Design review of a minibinder against a DUF4440 domain protein

The surface covered by the binder was a patch of strands and loops with a short helical stretch at one side, mixing hydrophobic side chains with charged and polar ones. It belonged to a DUF4440 domain-containing protein from a Gemmatimonadota bacterium. Every structure and outcome here was computed, and none was measured.

Target sequence: MEPQSSFKPRKNGSGRSPLLVAACALLPSLCGAQVDSASIRQVLAAEDRRFGAMVHADTSALGQLLATDLTYTHTDGAQNTRAEFLRIVGTGALRYASIAPEAREVRVFGSSAIVTGQSAMRVEAGGQAHAFRIRYLAVYRHGVRGWELIAWQSTRLPT

Starting binder, 85 residues: MKPLKDMTDEELYQEAQTVYRDLKKVYPKDSAEYISAKIANSQIKQEYKEGSPTLRKNMIKFIRFLVKNLAANEKYKDRYAKRKQ

Modelled complex:
Amino acid sequence: MEPQSSFKPRKNGSGRSPLLVAACALLPSLCGAQVDSASIRQVLAAEDRRFGAMVHADTSALGQLLATDLTYTHTDGAQNTRAEFLRIVGTGALRYASIAPEAREVRVFGSSAIVTGQSAMRVEAGGQAHAFRIRYLAVYRHGVRGWELIAWQSTRLPT
Amino acid sequence: MKPLKDMTDEELYQEAQTVYRDLKKVYPKDSAEYISAKIANSQIKQEYKEGSPTLRKNMIKFIRFLVKNLAANEKYKDRYAKRKQ
């Protein structure tokens, strides 16, 4: 004589179909949110690697993080190609003593991303050391080697 | 020649511009010396506009950098050699 009490499952097969459909509908939403978060983390990681390469004057690593069609615009309006920027860093004409991002926002548009941010900067040129803050816009493109910088523009913030 | 330490800020600024013009005459635009001087001069101009507390120190360092590179150049050697000291 089986106990009639607690553990006979109910045979409502169709009752589980709505829950499975709801779970499937939620999975695409979670995957979409996780993909956006992953792209944001990848872009910021690429930017952090680029800043590190600039600080260490590592032109080999820096070159892998810069698009071939780069436009790099400095705070004074001077604009460099990829080759010119690599030369400036590699010769020590401009030395990045530190780059400390303070606030950054990333917007991802498929294979493109925009970073808007602020950074504290310490640079050395012409026998001098300068400390200042910038507000910047950076544009990245996702290529075969990952996220590469295609455009940089910065403005010096008032002290 | 008046020592740099005895110059006013305006005198230092004008001296920096004069020596910077001389450096640009002898160094190619793609040289590290030219590029470094151009970047540094842009920062000096910004500090001058702002009245930055580091302006005087940076102008003196900039002039010394410029003079060092000009004293190494055959064309400007005699004009700038005494100023390295």

The binder met the target mainly through its second helix, with further contacts from its third. Each candidate was made from the working design, the best one up to that point, and compared with it.

The first candidate changed binder Ser42 to Ala, in the second helix, where the serine hydrogen-bonded to target Asp76. The replacement was predicted to be neutral and was not kept. Alanine only grazed Asp76, suggesting that the hydrogen bond contributed little.

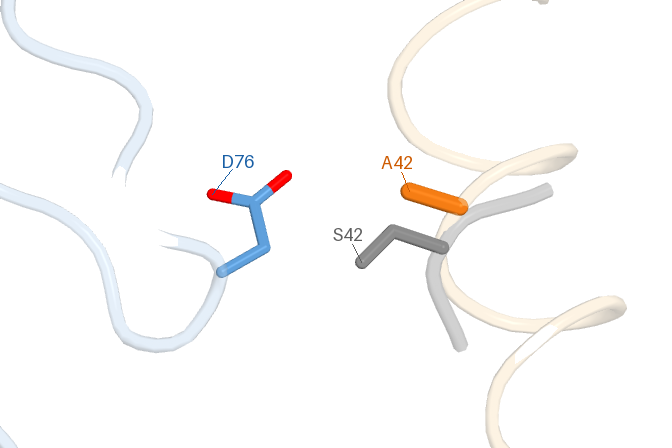
Ser42 to Ala beside target Asp76, with the old side chain gray, the new one orange and target residues blue. Only one of the repeated predictions is pictured each time, with dashes for its possible hydrogen bonds; some don't hold up in repeat predictions, and the text doesn't count them.

Next came Gln43 to Phe. The binder's glutamine lay against target His130 and hydrogen-bonded to Arg156. Predicted binding was stronger, and this became the working design. The ring gave up the hydrogen bond but settled against target Val123, His130 and Phe132. Covering these hydrophobic and aromatic strand residues was probably worth more than the polar link.

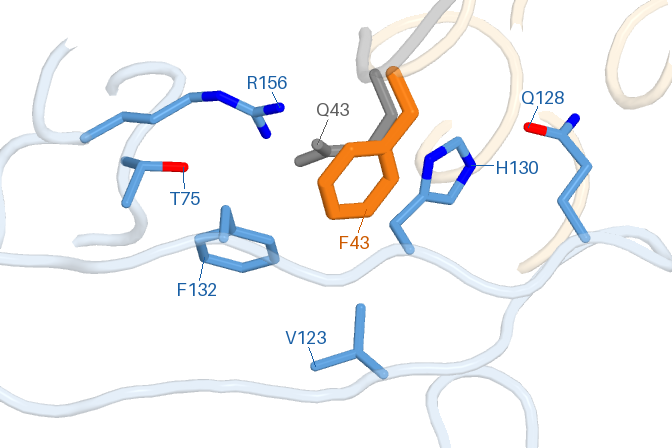
Gln43 to Phe among target Val123, His130, Phe132 and Arg156.

In the third helix, binder Lys61, which brushed target Gly126 and Gly127, was changed to Arg. Predicted binding held level, and lysine stayed. Arginine remained just as peripheral, although a backbone hydrogen bond appeared between binder Ala40 and target Gln128.

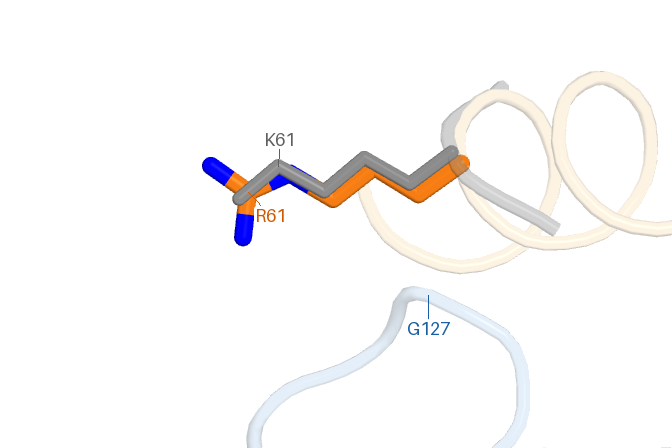
Lys61 to Arg near target Gly127.

Binder Asp30 to Val altered the loop before the second helix. The aspartate had begun with a backbone hydrogen bond to target Arg87 but by now made only glancing contact. The replacement was predicted to be strongly deleterious and was dropped. The candidate could not be placed reliably on the target. So small a contact does not explain this; perhaps aspartate supported the loop's shape or the start of the helix in a way that branched, nonpolar valine could not.

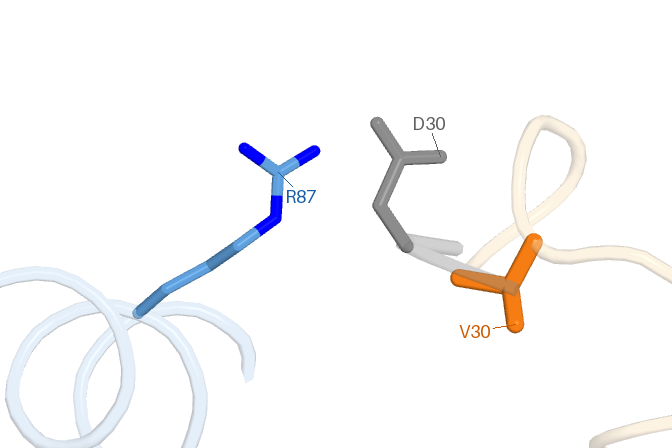
Asp30 to Val near target Arg87, with the candidate laid onto the earlier design's pose.

Another candidate took binder Phe65, which rested on target Gly126 and Gly127 from the third helix, to Trp. It had stronger predicted binding and was carried forward. Tryptophan covered the same glycines, binder Phe62 gained contact with Gly126, and the Ala40 bond to Gln128 appeared. Glycines leave their backbone open to a flat ring, so a broader one may have helped. The hydrogen bond was an unlikely sole cause, having also accompanied the neutral Lys61 replacement.

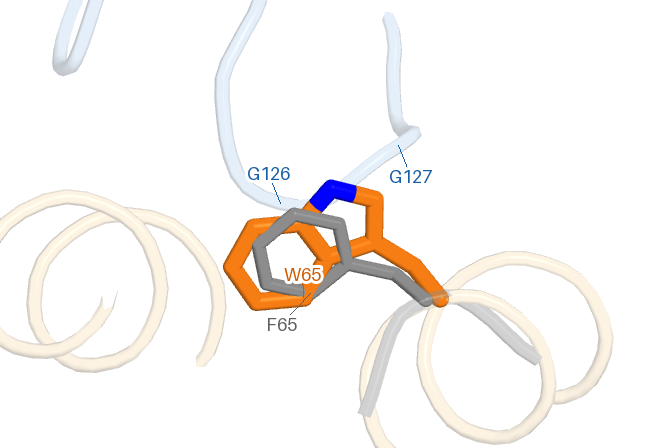
Phe65 to Trp over target Gly126 and Gly127.

Two second-helix replacements were made together, Ile39 to Phe and Ala40 to Gly. The isoleucine touched target Leu94 and Ala125, while the alanine touched Ala125 and Gly126 and bonded to Gln128 through its backbone. The pair was predicted to be beneficial, and both entered the working design. Phe39 reached target His74, Ile88 and Leu94, Gly40 retained just the backbone bond, and binder Phe43 gained Leu94. The new ring plausibly filled out a hydrophobic cluster while glycine made room, but neither replacement was tested alone.

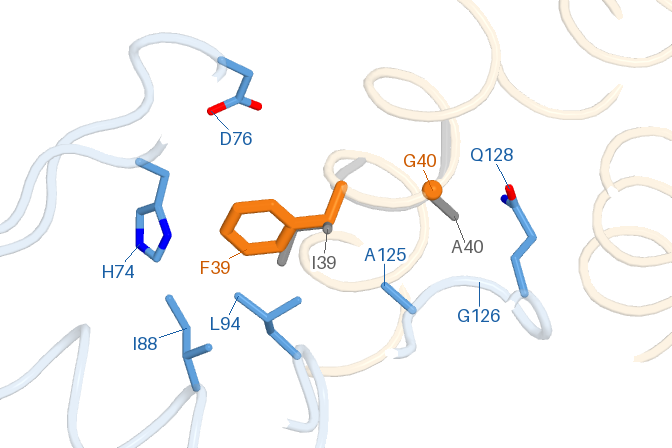
Ile39 to Phe and Ala40 to Gly among target His74, Ile88, Leu94, Ala125 and Gln128.

Binder Ile44, a second-helix residue lying against target Gln128, was then changed to Arg. Predicted binding was much weaker, so isoleucine remained. No dependable bound arrangement emerged. A long, charged side chain may have been a poor substitute for compact nonpolar bulk here.

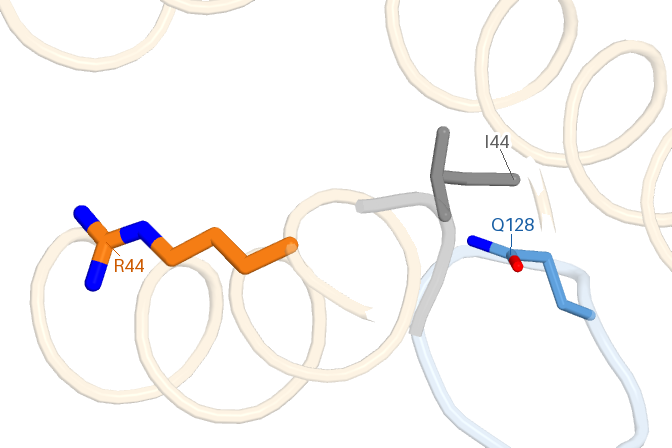
Ile44 to Arg beside target Gln128, with the candidate laid onto the earlier design's pose.

Ile35 to Met concerned a binder residue early in the second helix that contacted target Ile88 and Ala93. The predicted effect was neutral, and the replacement was left behind. Methionine preserved both contacts and added Arg87, apparently serving as an equivalent hydrophobic filler.

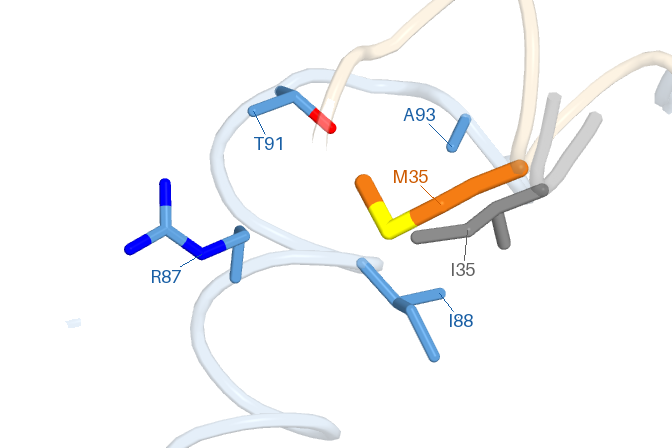
Ile35 to Met beside target Arg87, Ile88, Thr91 and Ala93.

In the third helix, binder Asn58 to Leu replaced a side chain touching target Gln128 and His130. Predicted binding scarcely moved, and asparagine was retained. Leucine touched only His130, while binder Glu47 gained a salt bridge to target Arg156. These shifts may have offset each other or simply mattered little.

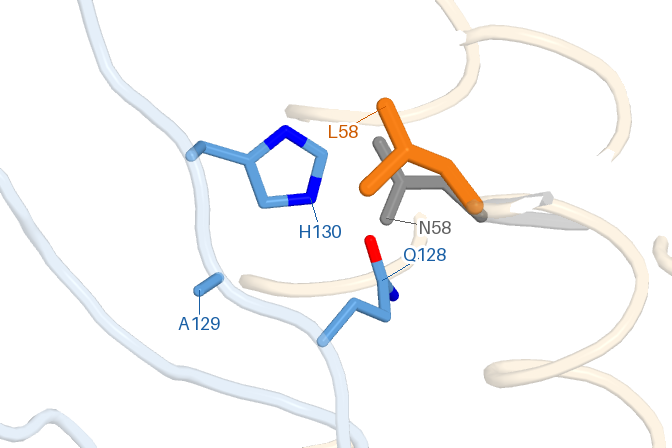
Asn58 to Leu near target Gln128, Ala129 and His130.

Binder Gln46, which lay along target Arg156 from the second helix, was changed to Thr. This was predicted to be neutral and was not adopted. Threonine still reached Arg156, so the longer side chain seemed unnecessary.

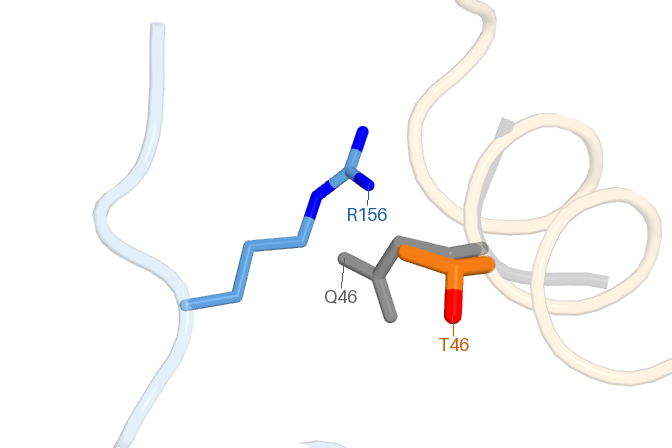
Gln46 to Thr beside target Arg156.

One candidate combined binder Ile35 to Phe with Phe62 to Trp. Ile35 sat against target Ile88 and Ala93, and Phe62, in the third helix, against Gly126 and Gln128. Together they were predicted to be strongly deleterious, and both were discarded. Phe35 added target His74 and Leu94, while Trp62 kept the same partners. Binder Ser36 lost its packing against Ala93 and its hydrogen bond to the Gly126 backbone, and Phe39 lost His74. New links from binder Lys38 to Asp76, and from Ser42 and Phe43 to Arg156, did not compensate. Phe35 may have crowded Phe39 and shifted the helix, but the damage could not be assigned to either replacement.

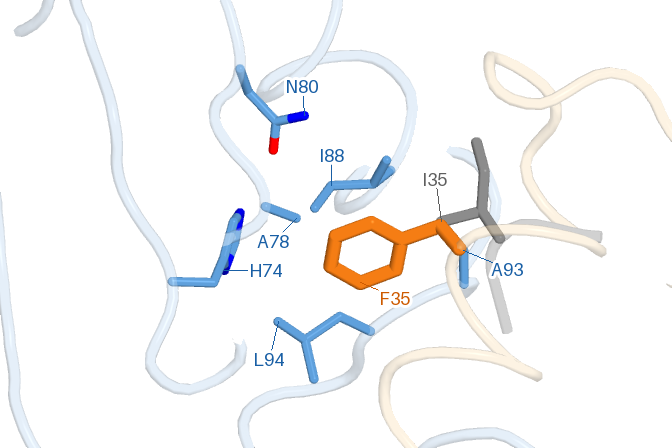
Ile35 to Phe among target His74, Ile88, Ala93 and Leu94.

Position 65 was revisited with Trp65 to Phe, restoring the binder's original ring over target Gly126 and Gly127. Predicted binding was about the same, and tryptophan stayed. Phenylalanine covered both glycines, though binder Phe43 lost Leu94. The earlier advantage of tryptophan was therefore not evident with Phe39 and Gly40 present, and it may have depended on context.

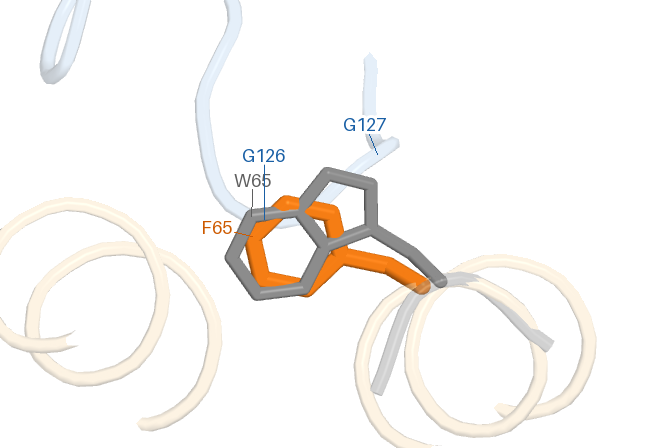
Trp65 to Phe over target Gly126 and Gly127.

Binder Ile44 to Ser put a small polar residue in place of the one against target Gln128. The result was far weaker predicted binding, and the candidate was set aside. As with arginine, its position on the target was uncertain. Since large and small polar residues both fared badly, the likely need was for hydrophobic bulk, possibly to brace the binder's own helices as well as to meet Gln128.

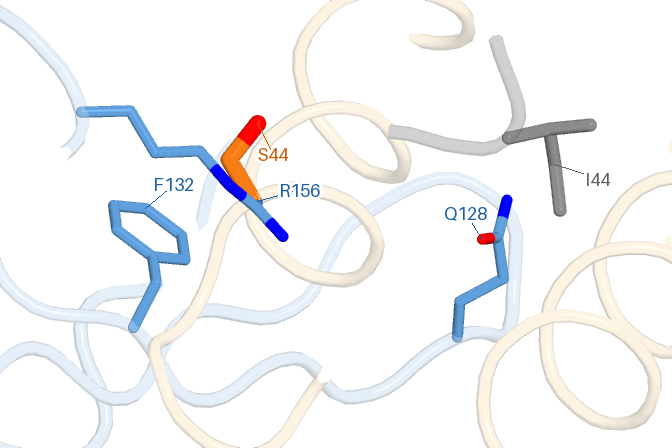
Ile44 to Ser near target Gln128, Phe132 and Arg156, with the candidate laid onto the earlier design's pose.

Binder Ala32 to Arg was paired with Asn58 to Asp. Ala32, at the start of the second helix, skimmed target Thr91 and Ala93, and Asn58 touched Gln128 and His130. The combination was predicted to be neutral, and neither was kept. Arg32 lay against Thr91 and Ala93 and hydrogen-bonded to the Thr91 backbone, while Asp58 retained only His130. Binder Phe43 lost Leu94, and Glu47 lost its hydrogen bond to His130. Gains and losses may have cancelled.

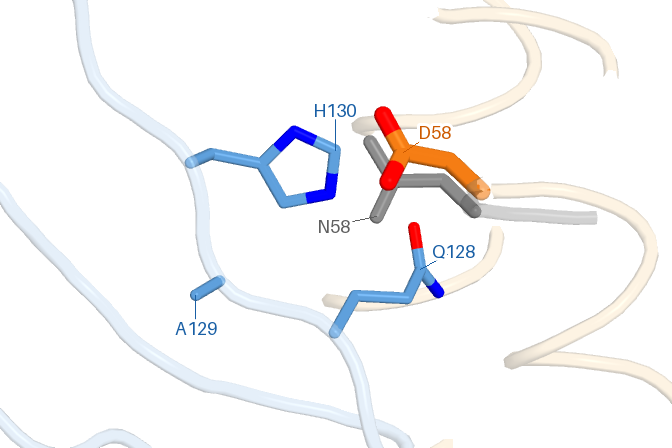
Asn58 to Asp near target Gln128, Ala129 and His130.

Ser42 to Lys returned to the binder residue that hydrogen-bonded to target Asp76. Predicted binding was essentially unchanged, so serine remained. Lysine formed a salt bridge with Asp76. With alanine also neutral, the site was probably exposed enough for water to compete with any polar pairing.

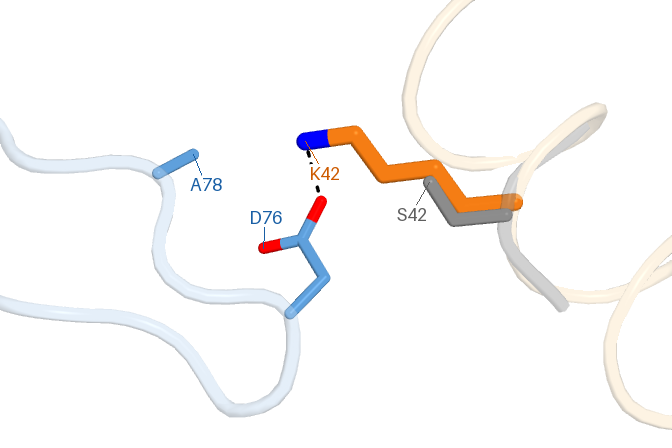
Ser42 to Lys beside target Asp76 and Ala78.

Binder Glu50 to Asp shortened a second-helix side chain that formed a salt bridge with target Arg156. It was predicted to be neutral and was not taken up. Aspartate made no persistent target contact, implying that the bridge was dispensable.

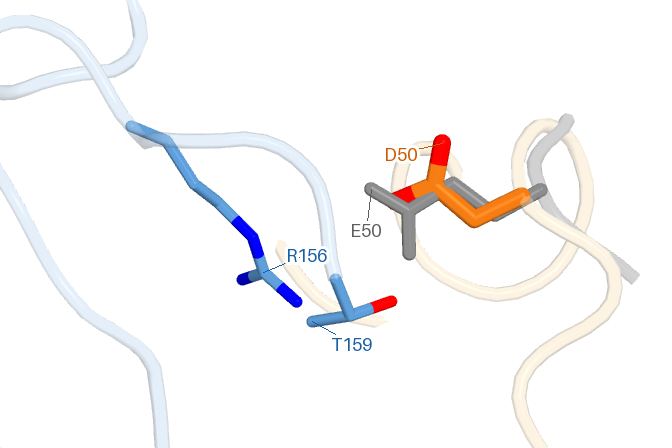
Glu50 to Asp near target Arg156 and Thr159.

The best design overall carried Ile39 to Phe, Ala40 to Gly, Gln43 to Phe and Phe65 to Trp. Its predicted binding was far stronger than that of the starting binder, and its interface was modelled with confidence.

Final binder: MKPLKDMTDEELYQEAQTVYRDLKKVYPKDSAEYISAKFGNSFIKQEYKEGSPTLRKNMIKFIRWLVKNLAANEKYKDRYAKRKQ

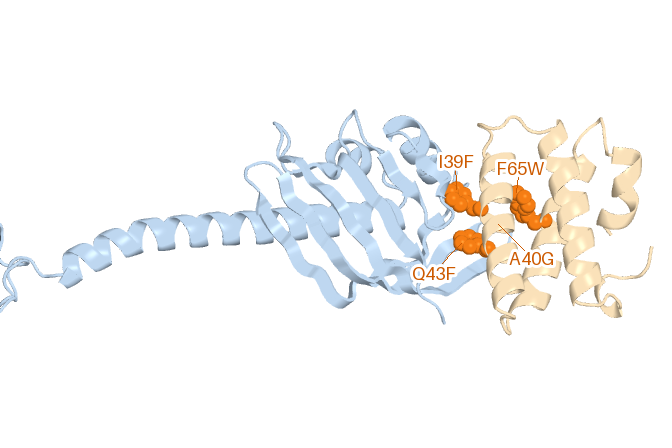
The whole final complex, with the target pale blue, the binder pale orange and the side chains that differ from the start as orange spheres.

The predictions favored a hydrophobic center on the binder's second helix. Phe43 covered target Leu94, Val123, His130 and Phe132, and Phe39, supported only in combination with Gly40, met His74, Ile88 and Leu94. Binder position 35 accepted Ile or Met, while Ser36 hydrogen-bonded to the target backbone at Ala93 and Gly126. From the third helix, Phe62 and either Trp or Phe at 65 lay over the target's Gly126 to Gln128 stretch. The predictions also favored keeping Asp30 and Ile44, and avoiding Val at 30, polar or charged residues at 44, and the combination of Phe35 with Trp62. Binder positions 42, 46, 50, 58 and 61 tolerated the replacements tried, and added salt bridges to target Asp76 or Arg156 came with no predicted gain.